A Nanobody Against Ferrous Iron Transport Protein A, One Substitution at a Time

The target is Ferrous iron transport protein A from the TACK group of archaea, and the sequence shown may be only one domain of it. The binder is a nanobody, a single antibody domain that reaches its target mainly through three loops, CDR1, CDR2 and CDR3. Residues are numbered sequentially along each chain as shown, not by an antibody scheme.

Target sequence: MEAVSLDSVREGARVTVLQINGDGWVRRLYQMGVLPGSKLEVVFNRGFGPLIVRVGDTEISIGRGIARKILVRVDES

Starting nanobody: QVQLQESGGGLVQAGGSLRLSCAVSGSPYGIYFMDWYRQAPGKQRELVASLSSDGSTLYADSVKGRFTITRDNAKNTVYLQMNSLKPEDTAVYYCHAVISMDEDGLLVKRYWGQGTQVTVSS

Backbone model:
Amino acid sequence: MEAVSLDSVREGARVTVLQINGDGWVRRLYQMGVLPGSKLEVVFNRGFGPLIVRVGDTEISIGRGIARKILVRVDES
Amino acid sequence: QVQLQESGGGLVQAGGSLRLSCAVSGSPYGIYFMDWYRQAPGKQRELVASLSSDGSTLYADSVKGRFTITRDNAKNTVYLQMNSLKPEDTAVYYCHAVISMDEDGLLVKRYWGQGTQVTVSS
């Protein structure tokens, strides 16, 4: 149950956000429901371009630079 | 309202070529990914090619060197050039898009086309 950065998580995995290491853009993530404790599903991660994650019923894009700063735990699915 | 329309499928002899097109209508804010998937009878739908907004591409190993995905940004149209076609390429090909629903590009939705049949005979 290691902590990993979100950009490294495979498509289809479910994760729990542990920590977000950032500043100005963090508020927008919080507004979309991405904060410590949030459950996310990684819907798209092709190793390039933005990640797409599902938060509840909403899908959002997260740039890879930001995703590197989001620490998560991969949940057993 | 965003819609995807595929065209260009058909019957072709092994070794032949086809070019599929997928046009995106409905004035999207932006397109993050344009993908082609295919589904053969009795198999799961599989990713064939993906093109991201930054120009990066990804291909299934089974089609590398034979298929090329490209985009005409002026027409919001993606193409799949399929060369050296084989009977195992026979499938329904689906266009798939990940499209920005707001100006900031944070909210997205995914859309599927209706599919176009490609049949490769020996």

Both the structures and the verdicts here are computed: models of each complex were generated, and binding was predicted by scoring their interfaces. Nothing was measured, so whether any of these proteins really binds is unknown.

In the starting model, the nanobody sits across a mixed surface. CDR1 and CDR2 cover a target loop containing R46, F48, G49 and P50. There the binder's D35 forms a salt bridge with the target's R46, Y37 and S50 hydrogen-bond to that same arginine, and S52, S56 and L58 rest against F48. CDR3 lies along a target strand and a nearby helix. Its L106 reaches the target's R28, M32 and I60, V108 covers I52, E59 and I60, D104 pairs with R28, and R110 pairs with E59. The backbone of CDR3 also hydrogen-bonds to the target's E59 and S61.

Each mutant below is compared with the parent, meaning the best design up to that point. A mutant that ranks higher becomes the next parent; otherwise the parent is kept.

1. The first mutant carried S52R and S56D, both in CDR2. In the parent, each of these serines lay against the target's F48. The mutant ranked lower than the parent, which was kept. The model gave no dependable placement for R52 or D56, so their new contacts cannot be read. A possible reason is that charged side chains gain less beside the nonpolar ring of F48 than small neutral ones do.

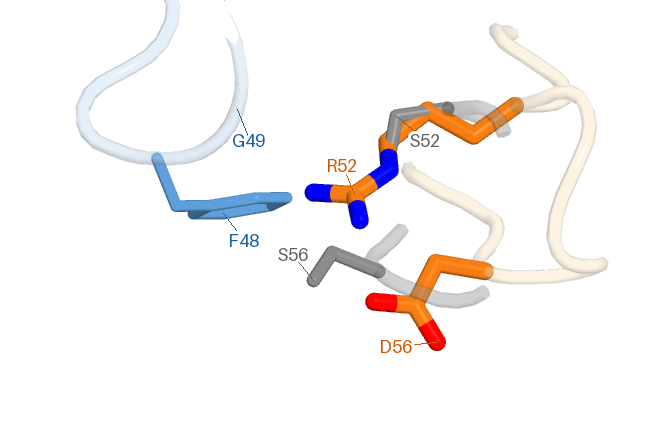
Close-up of S52R and S56D beside the target's F48 and G49, with the old side chains in gray, the new ones in orange and the target's residues in blue. Here and below, any dashes link polar atoms that lie close in one sampled model; the discussion ignores those that don't recur across predictions.

2. The next mutant combined V108I and R110H in CDR3. V108 lay against the target's I52, E59 and I60, and its backbone hydrogen-bonded to the backbone of E59. R110 formed a salt bridge with E59, although it also sat near the like-charged R54. The modelled interface deteriorated sharply, and the parent was unchanged. Neither new side chain was placed with confidence. Histidine is mostly uncharged at neutral pH, so a weakened pairing with the target's E59 may be part of the cause, but the two substitutions cannot be separated.

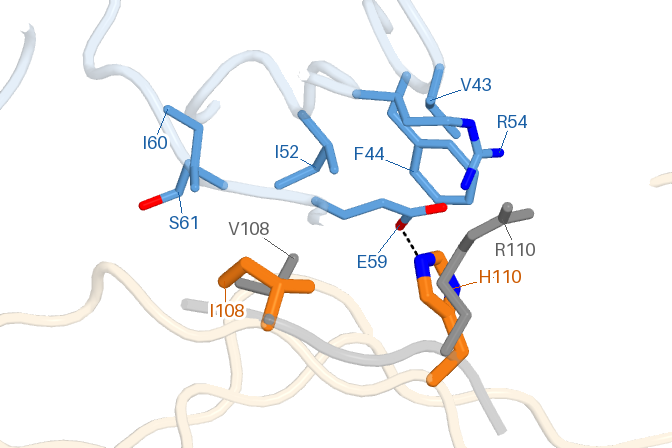
Close-up of V108I and R110H with the target's V43, F44, I52, R54, E59, I60 and S61.

3. Here Y32D in CDR1 was joined to L106R in CDR3. Y32 touched the target's P50 and S61 and hydrogen-bonded to S61. L106 nestled against R28, M32 and I60, while its backbone bonded to that of S61. The mutant came out behind in the prediction, so the parent stood. D32 kept its contact with P50 and its hydrogen bond to S61. R106 still met M32 but lost I60, and it now sat near the target's R28. Two positive charges repel, which may also explain why the binder's D104 lost its salt bridge with R28. The backbone hydrogen bond from G105 to S61 disappeared too.

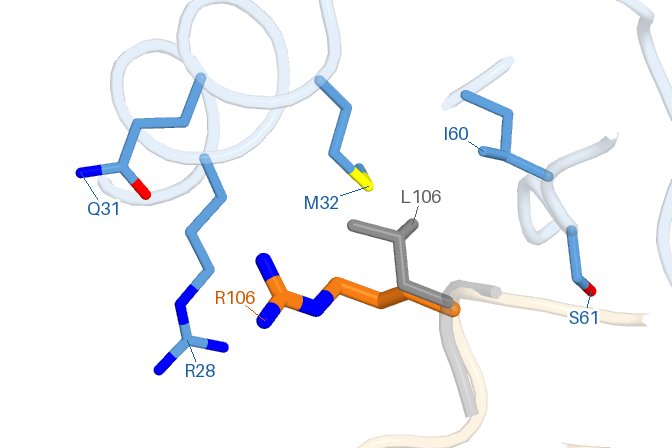
Close-up of L106R with the target's R28, Q31, M32, I60 and S61.

4. This mutant paired M34V in CDR1 with L106M in CDR3. M34 had no steady contact with the target, whereas L106 had the contacts with R28, M32 and I60 described above. The mutant was predicted to bind more tightly and became the new parent. M106 kept every contact of the leucine, including the backbone bond to S61, and V34 remained away from the target. Elsewhere, D35 gained contact with the target's F44 and D104 lost some of its contact with R28. These small shifts do not clearly explain the gain, and it cannot be assigned to either substitution alone.

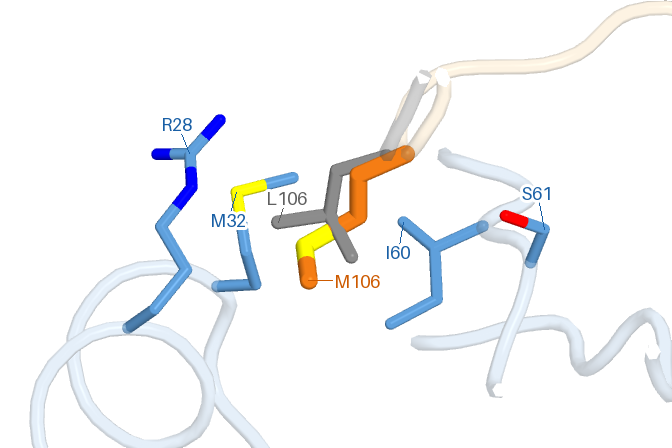
Close-up of L106M with the target's R28, M32, I60 and S61.

5. Two neighbours in CDR3 changed together: G105M and M106S. G105 offered the target's S61 a backbone hydrogen bond, and M106 covered R28, M32 and I60. Predicted affinity fell steeply, and the parent was retained. The model did not settle on a reliable position for either new residue. Serine is small and polar, so it probably could not replace methionine's nonpolar contact with M32 and I60. What M105 contributed is unknown.

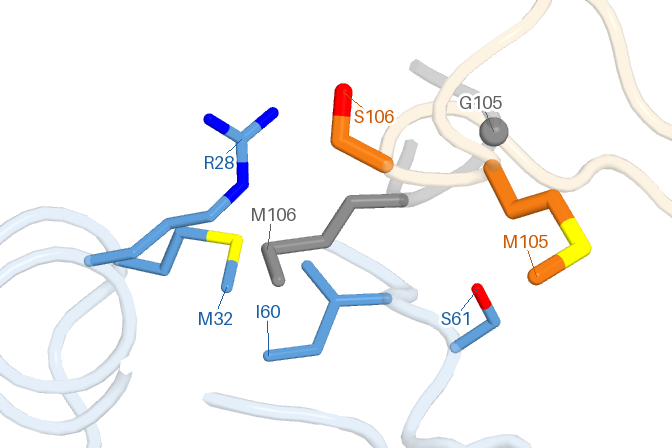
Close-up of G105M and M106S with the target's R28, M32, I60 and S61.

6. F33Y in CDR1 was combined with M106F in CDR3. F33 lay in the target's loop region, touching F44, R46, F48, G49 and P50, while M106 held its place against R28, M32 and I60. This mutant ranked far lower, leaving the parent in place. Again neither new side chain had a trustworthy placement, so the contacts offer no explanation. Tyrosine adds a polar hydroxyl and phenylalanine a rigid ring, and either could have been unwelcome.

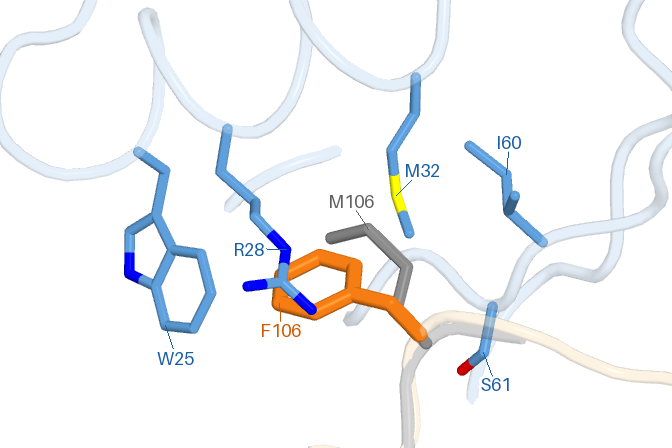
Close-up of M106F with the target's W25, R28, M32, I60 and S61.

7. M106F appeared again, this time with Y32H. In the parent, Y32 rested against the target's P50 and S61, and M106 had the contacts just described. The modelled interface deteriorated, though less drastically than in the previous mutant, and the parent was not replaced. H32 kept S61 but lost P50. F106 kept R28 and its backbone bond to S61, and it gained L29 but gave up M32 and I60. F33 lost R46, D35 lost F44, and G105 lost its backbone bond to S61. The stiff aromatic ring may match this nonpolar patch less well than flexible methionine does.

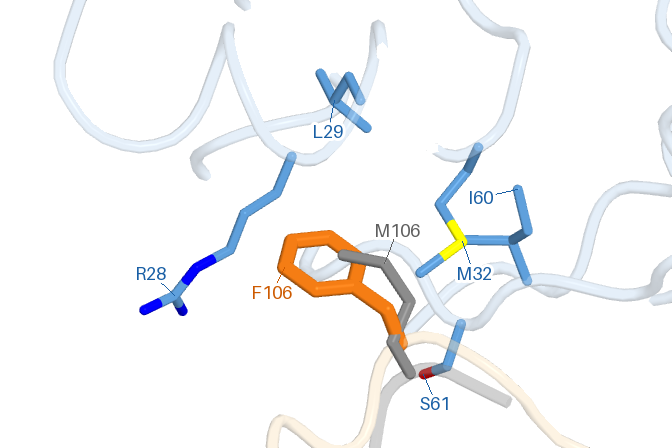
Close-up of M106F with the target's R28, L29, M32, I60 and S61.

8. T57S in CDR2 came together with R110Y in CDR3. T57 only grazed the target's F48. R110 lay against V43 and kept its salt bridge with E59, still close to the like-charged R54. The mutant came out far behind in the prediction, and the parent was carried on. No firm placement emerged for S57 or Y110. Tyrosine is uncharged and cannot form a salt bridge with E59, which is a likely contributor to the loss.

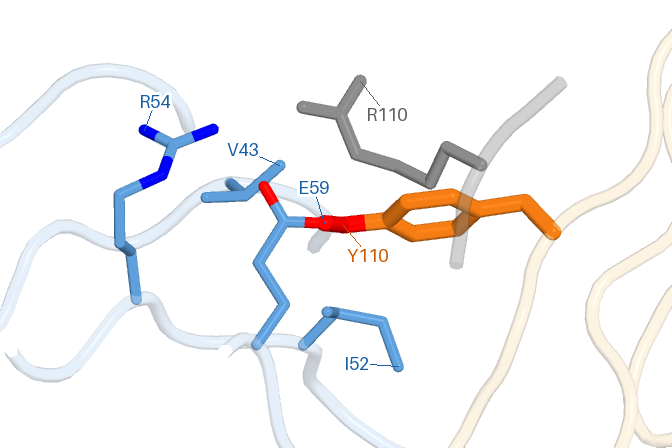
Close-up of R110Y with the target's V43, I52, R54 and E59.

9. CDR2 changed at two places, S52G and S56N. Both serines were in contact with the target's F48. The mutant ranked higher than the parent and took its place. G52 now made only a passing contact with F48, while N56 stayed against it. The list of contacts did not grow, so it does not account for the improvement. Small or neutral side chains are evidently tolerated here in the model, but the separate share of each substitution is unknown.

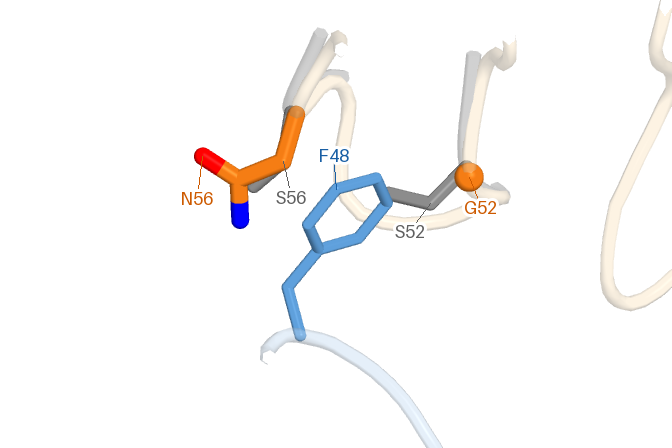
Close-up of S52G and S56N beside the target's F48.

10. Two CDR1 positions changed: F33S and D35Y. F33 touched the target's F44, R46, F48, G49 and P50. D35 touched F44 and formed the salt bridge with R46. Predicted affinity fell, and the parent was kept. S33 reached nothing steadily, and Y35 kept F44 but lost the salt bridge. Contacts from L47 and S50 to R46, and from N56 to F48, were lost as well. New contacts from L107 to M32 and T58, and from R110 to I52, did not make up for this. Losing both an aromatic side chain and a negative charge opposite R46 is a plausible cause.

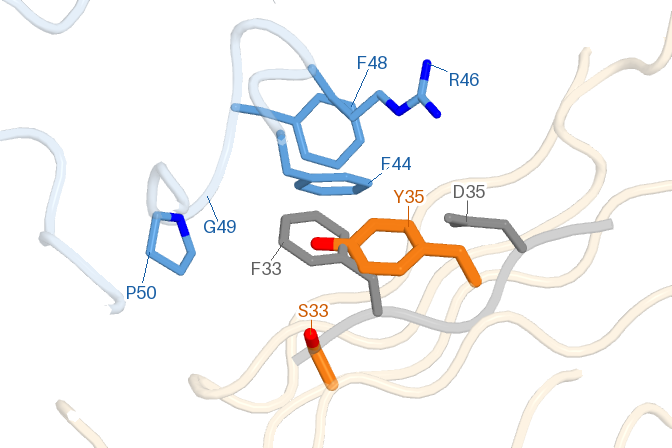
Close-up of F33S and D35Y with the target's F44, R46, F48, G49 and P50.

11. G52A in CDR2 was paired with L107F in CDR3. G52 barely met the target's F48, and L107 had only light contact with M32, T58 and E59. The mutant was predicted to bind more weakly than the parent, which remained in use. Yet the contacts looked fuller: A52 now rested on F48, and F107 reached M32, T58 and I60. The contacts therefore do not explain the result, a reminder that more touching is not always better.

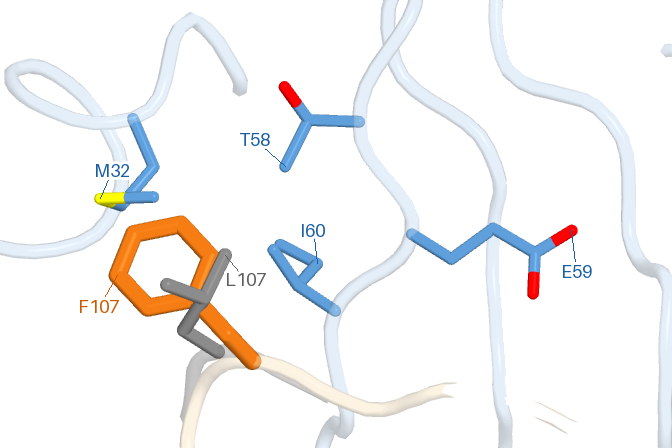
Close-up of L107F with the target's M32, T58, E59 and I60.

12. L58Y in CDR2 was tried with L107M in CDR3. L58 lay against the target's F48, and L107 lightly brushed M32, T58 and E59. This mutant also ranked lower, and the parent did not change. Y58 kept F48, while M107 made firmer contact with M32 and T58. Once more, nothing in these contacts shows why the prediction worsened.

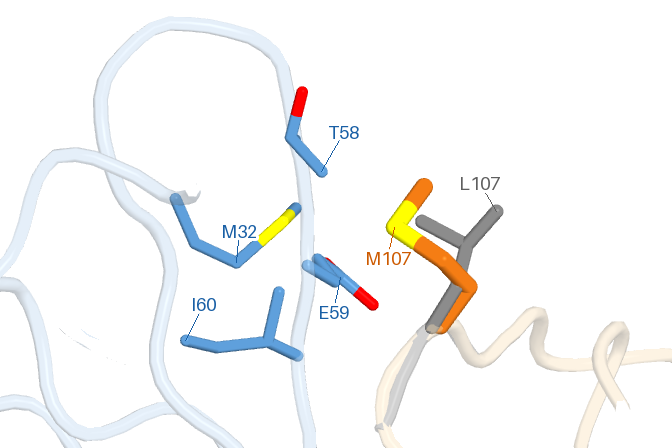
Close-up of L107M with the target's M32, T58, E59 and I60.

13. F33Y returned, now beside D54G in CDR2. F33 had its broad contact with the target's F44, R46, F48, G49 and P50, and D54 just reached F48 and G49. The mutant came out behind in the prediction, so the parent persisted. Y33 kept most of those neighbours, lost R46, and gained hydrogen bonds from its side chain to the backbone of F48 and P50. G54 touched nothing steadily. The added hydrogen bonds evidently did not outweigh whatever was lost, and the contacts do not say which substitution cost more.

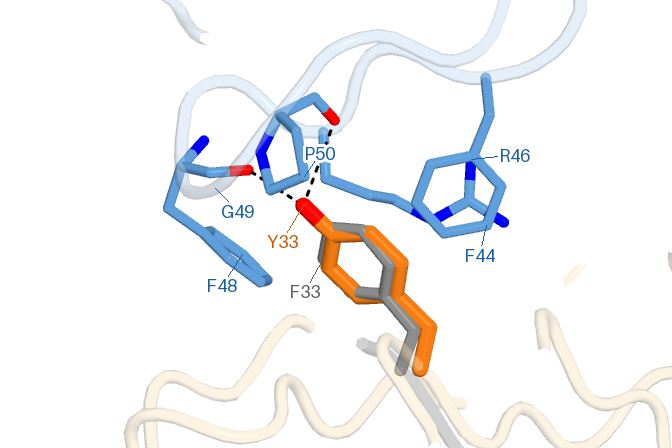
Close-up of F33Y with the target's F44, R46, F48, G49 and P50.

14. F33P was combined with L58I. F33 had the same five target neighbours as before, and L58 rested on F48. The modelled interface deteriorated, and the parent was left as it was. P33 had no steady contact with the target, whereas I58 still met F48. Y32 lost P50 and S61, and D35 lost F44, while L107 gained M32 and R110 gained I52. Proline has no aromatic ring to offer the target's F44 and F48, which may explain much of the drop.

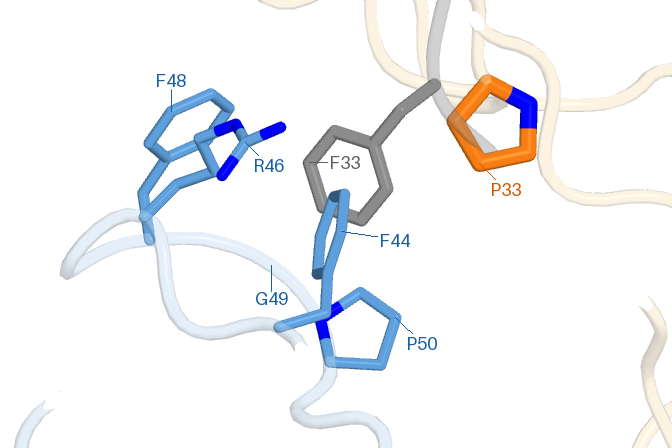
Close-up of F33P with the target's F44, R46, F48, G49 and P50.

15. A single substitution, T57R, was made in CDR2, where T57 only skimmed the target's F48. The prediction was essentially level with the parent, which was kept. R57 skimmed F48 in the same way. With so little contact before or after, the side chain here probably matters little to the modelled interface.

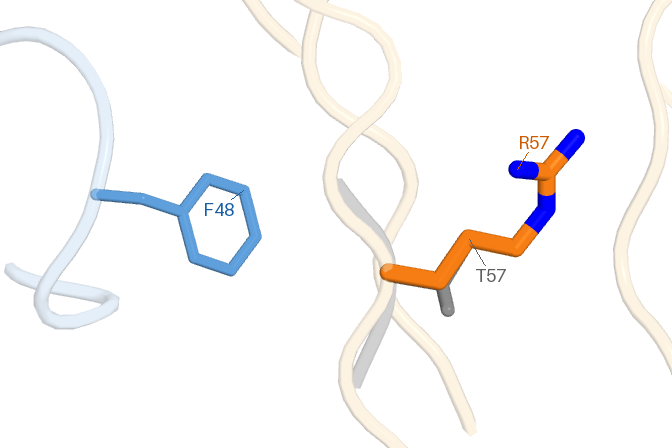
Close-up of T57R beside the target's F48.

16. G52L was joined to L107F. G52 made its faint contact with the target's F48, and L107 its light ones with M32, T58 and E59. Predicted affinity fell heavily, and the parent was retained. Neither new side chain was confidently placed. L107F had already been seen with G52A against this same parent, and that pair lost less. The comparison suggests that leucine at 52 costs more than alanine, perhaps because of its size.

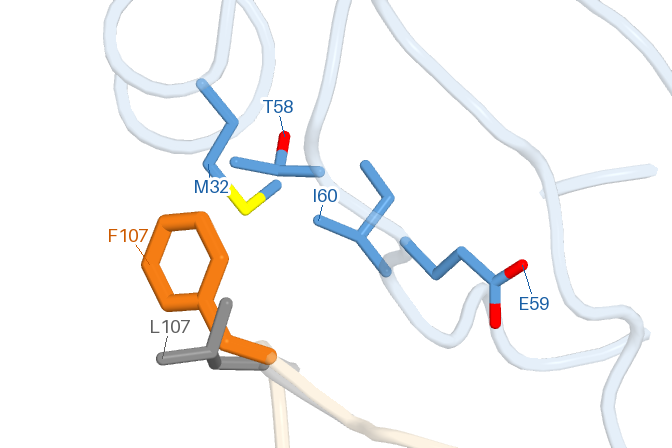
Close-up of L107F with the target's M32, T58, E59 and I60.

17. Y32D was combined with R110N. Y32 rested on the target's P50 and S61. R110 touched V43 and formed its salt bridge with E59, near the like-charged R54. The mutant ranked far below the parent, which continued unchanged. D32 hydrogen-bonded to S61 but lost P50. N110 hydrogen-bonded to E59 but lost V43. L107 gained M32, yet F33 and S50 each lost a contact with R46, and G105 lost its backbone bond to S61. Neutral asparagine cannot replace arginine's salt bridge, a likely part of the loss.

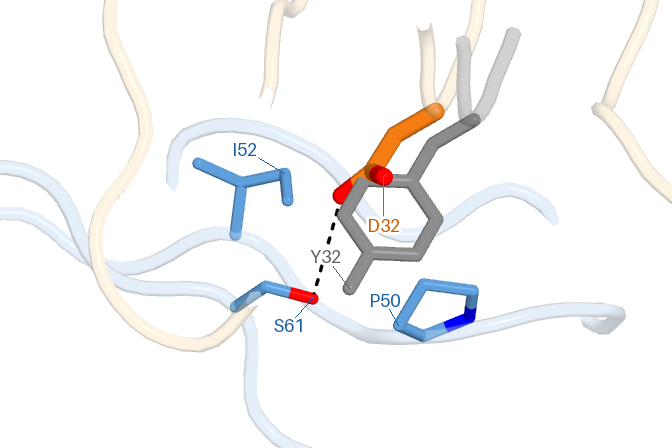
Close-up of Y32D with the target's P50, I52 and S61.

18. S50V was made alone in CDR2. S50 both touched the target's R46 and hydrogen-bonded to it. The modelled interface improved greatly, and this mutant became the new parent. V50 gave up the hydrogen bond but now lay against both R46 and F48. R110 gained F44, while F33 and D35 lost F44 and L47 lost R46. Because nothing else was changed, the gain belongs to this substitution. A likely reason is that nonpolar valine suits the ring of F48 better than polar serine, while D35 still supplies a charge partner for R46.

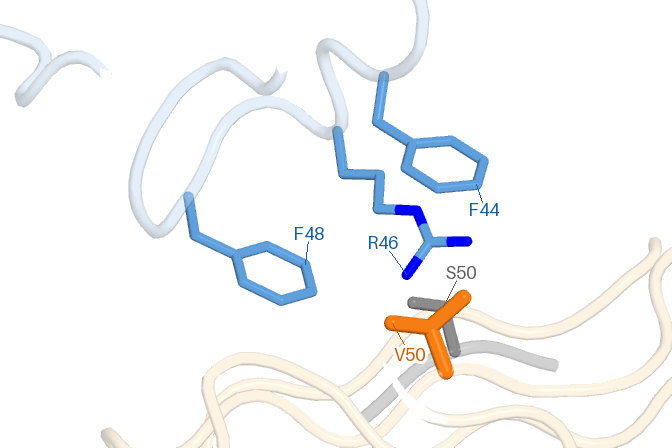
Close-up of S50V with the target's F44, R46 and F48.

That last parent is the best design overall. It differs from the start by M34V, S50V, S52G, S56N and L106M, and it is predicted to bind far more tightly than the starting nanobody.

Final nanobody: QVQLQESGGGLVQAGGSLRLSCAVSGSPYGIYFVDWYRQAPGKQRELVAVLGSDGNTLYADSVKGRFTITRDNAKNTVYLQMNSLKPEDTAVYYCHAVISMDEDGMLVKRYWGQGTQVTVSS

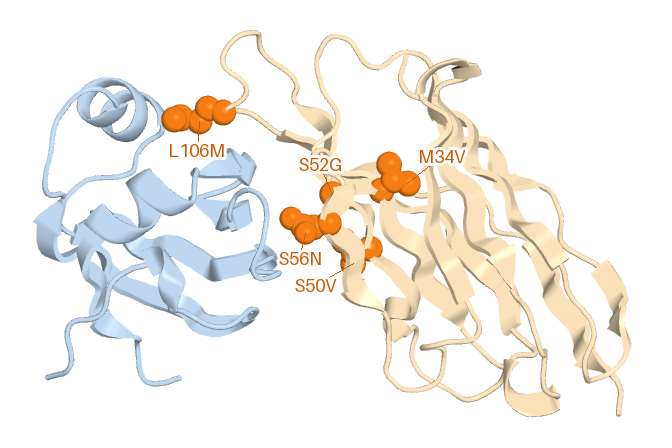
The whole final complex, with the target in pale blue, the binder in pale orange and the side chains that differ from the start as orange spheres.

What does this target want from a binder? The predictions favor a design that treats its surface as two regions.

Around the target's R46 and F48, they favor nonpolar side chains with one well-placed negative charge. Valine at 50 is the clearest lesson, since it was tested alone. Phenylalanine at 33 seems valuable, because serine, proline and tyrosine all ranked lower there, though always with a second substitution. D35 supplies the salt bridge to R46, and its only replacement, tyrosine, came with the loss of F33. Position 52 appears to favor a very small residue, and N56 belongs to the improved design. Charge at 52 and 56 together did poorly. L58 is best left alone for now, as both its replacements were in mutants that ranked lower. Position 57 seems free to vary, at least between threonine and arginine.

Along the target's helix and strand, CDR3 carries the interface. Position 106 needs a nonpolar side chain that can reach M32 and I60. Methionine is the present choice, while arginine, serine and phenylalanine all appeared in poorer mutants. Position 110 favors a positive charge facing E59, since histidine, tyrosine and asparagine each coincided with a large predicted loss. D104 complements R28, so a positive charge nearby is best avoided. Y32, G105 and V108 also make contacts that seem worth keeping, though their replacements were never tested alone. At 107, larger contacts did not bring a better prediction.

The broader lesson is to match charge with opposite charge, place nonpolar groups against nonpolar surface, and not judge a substitution by its number of contacts. Where two changes came together, testing each alone would be the natural next step, and only experiment can show whether the final design binds.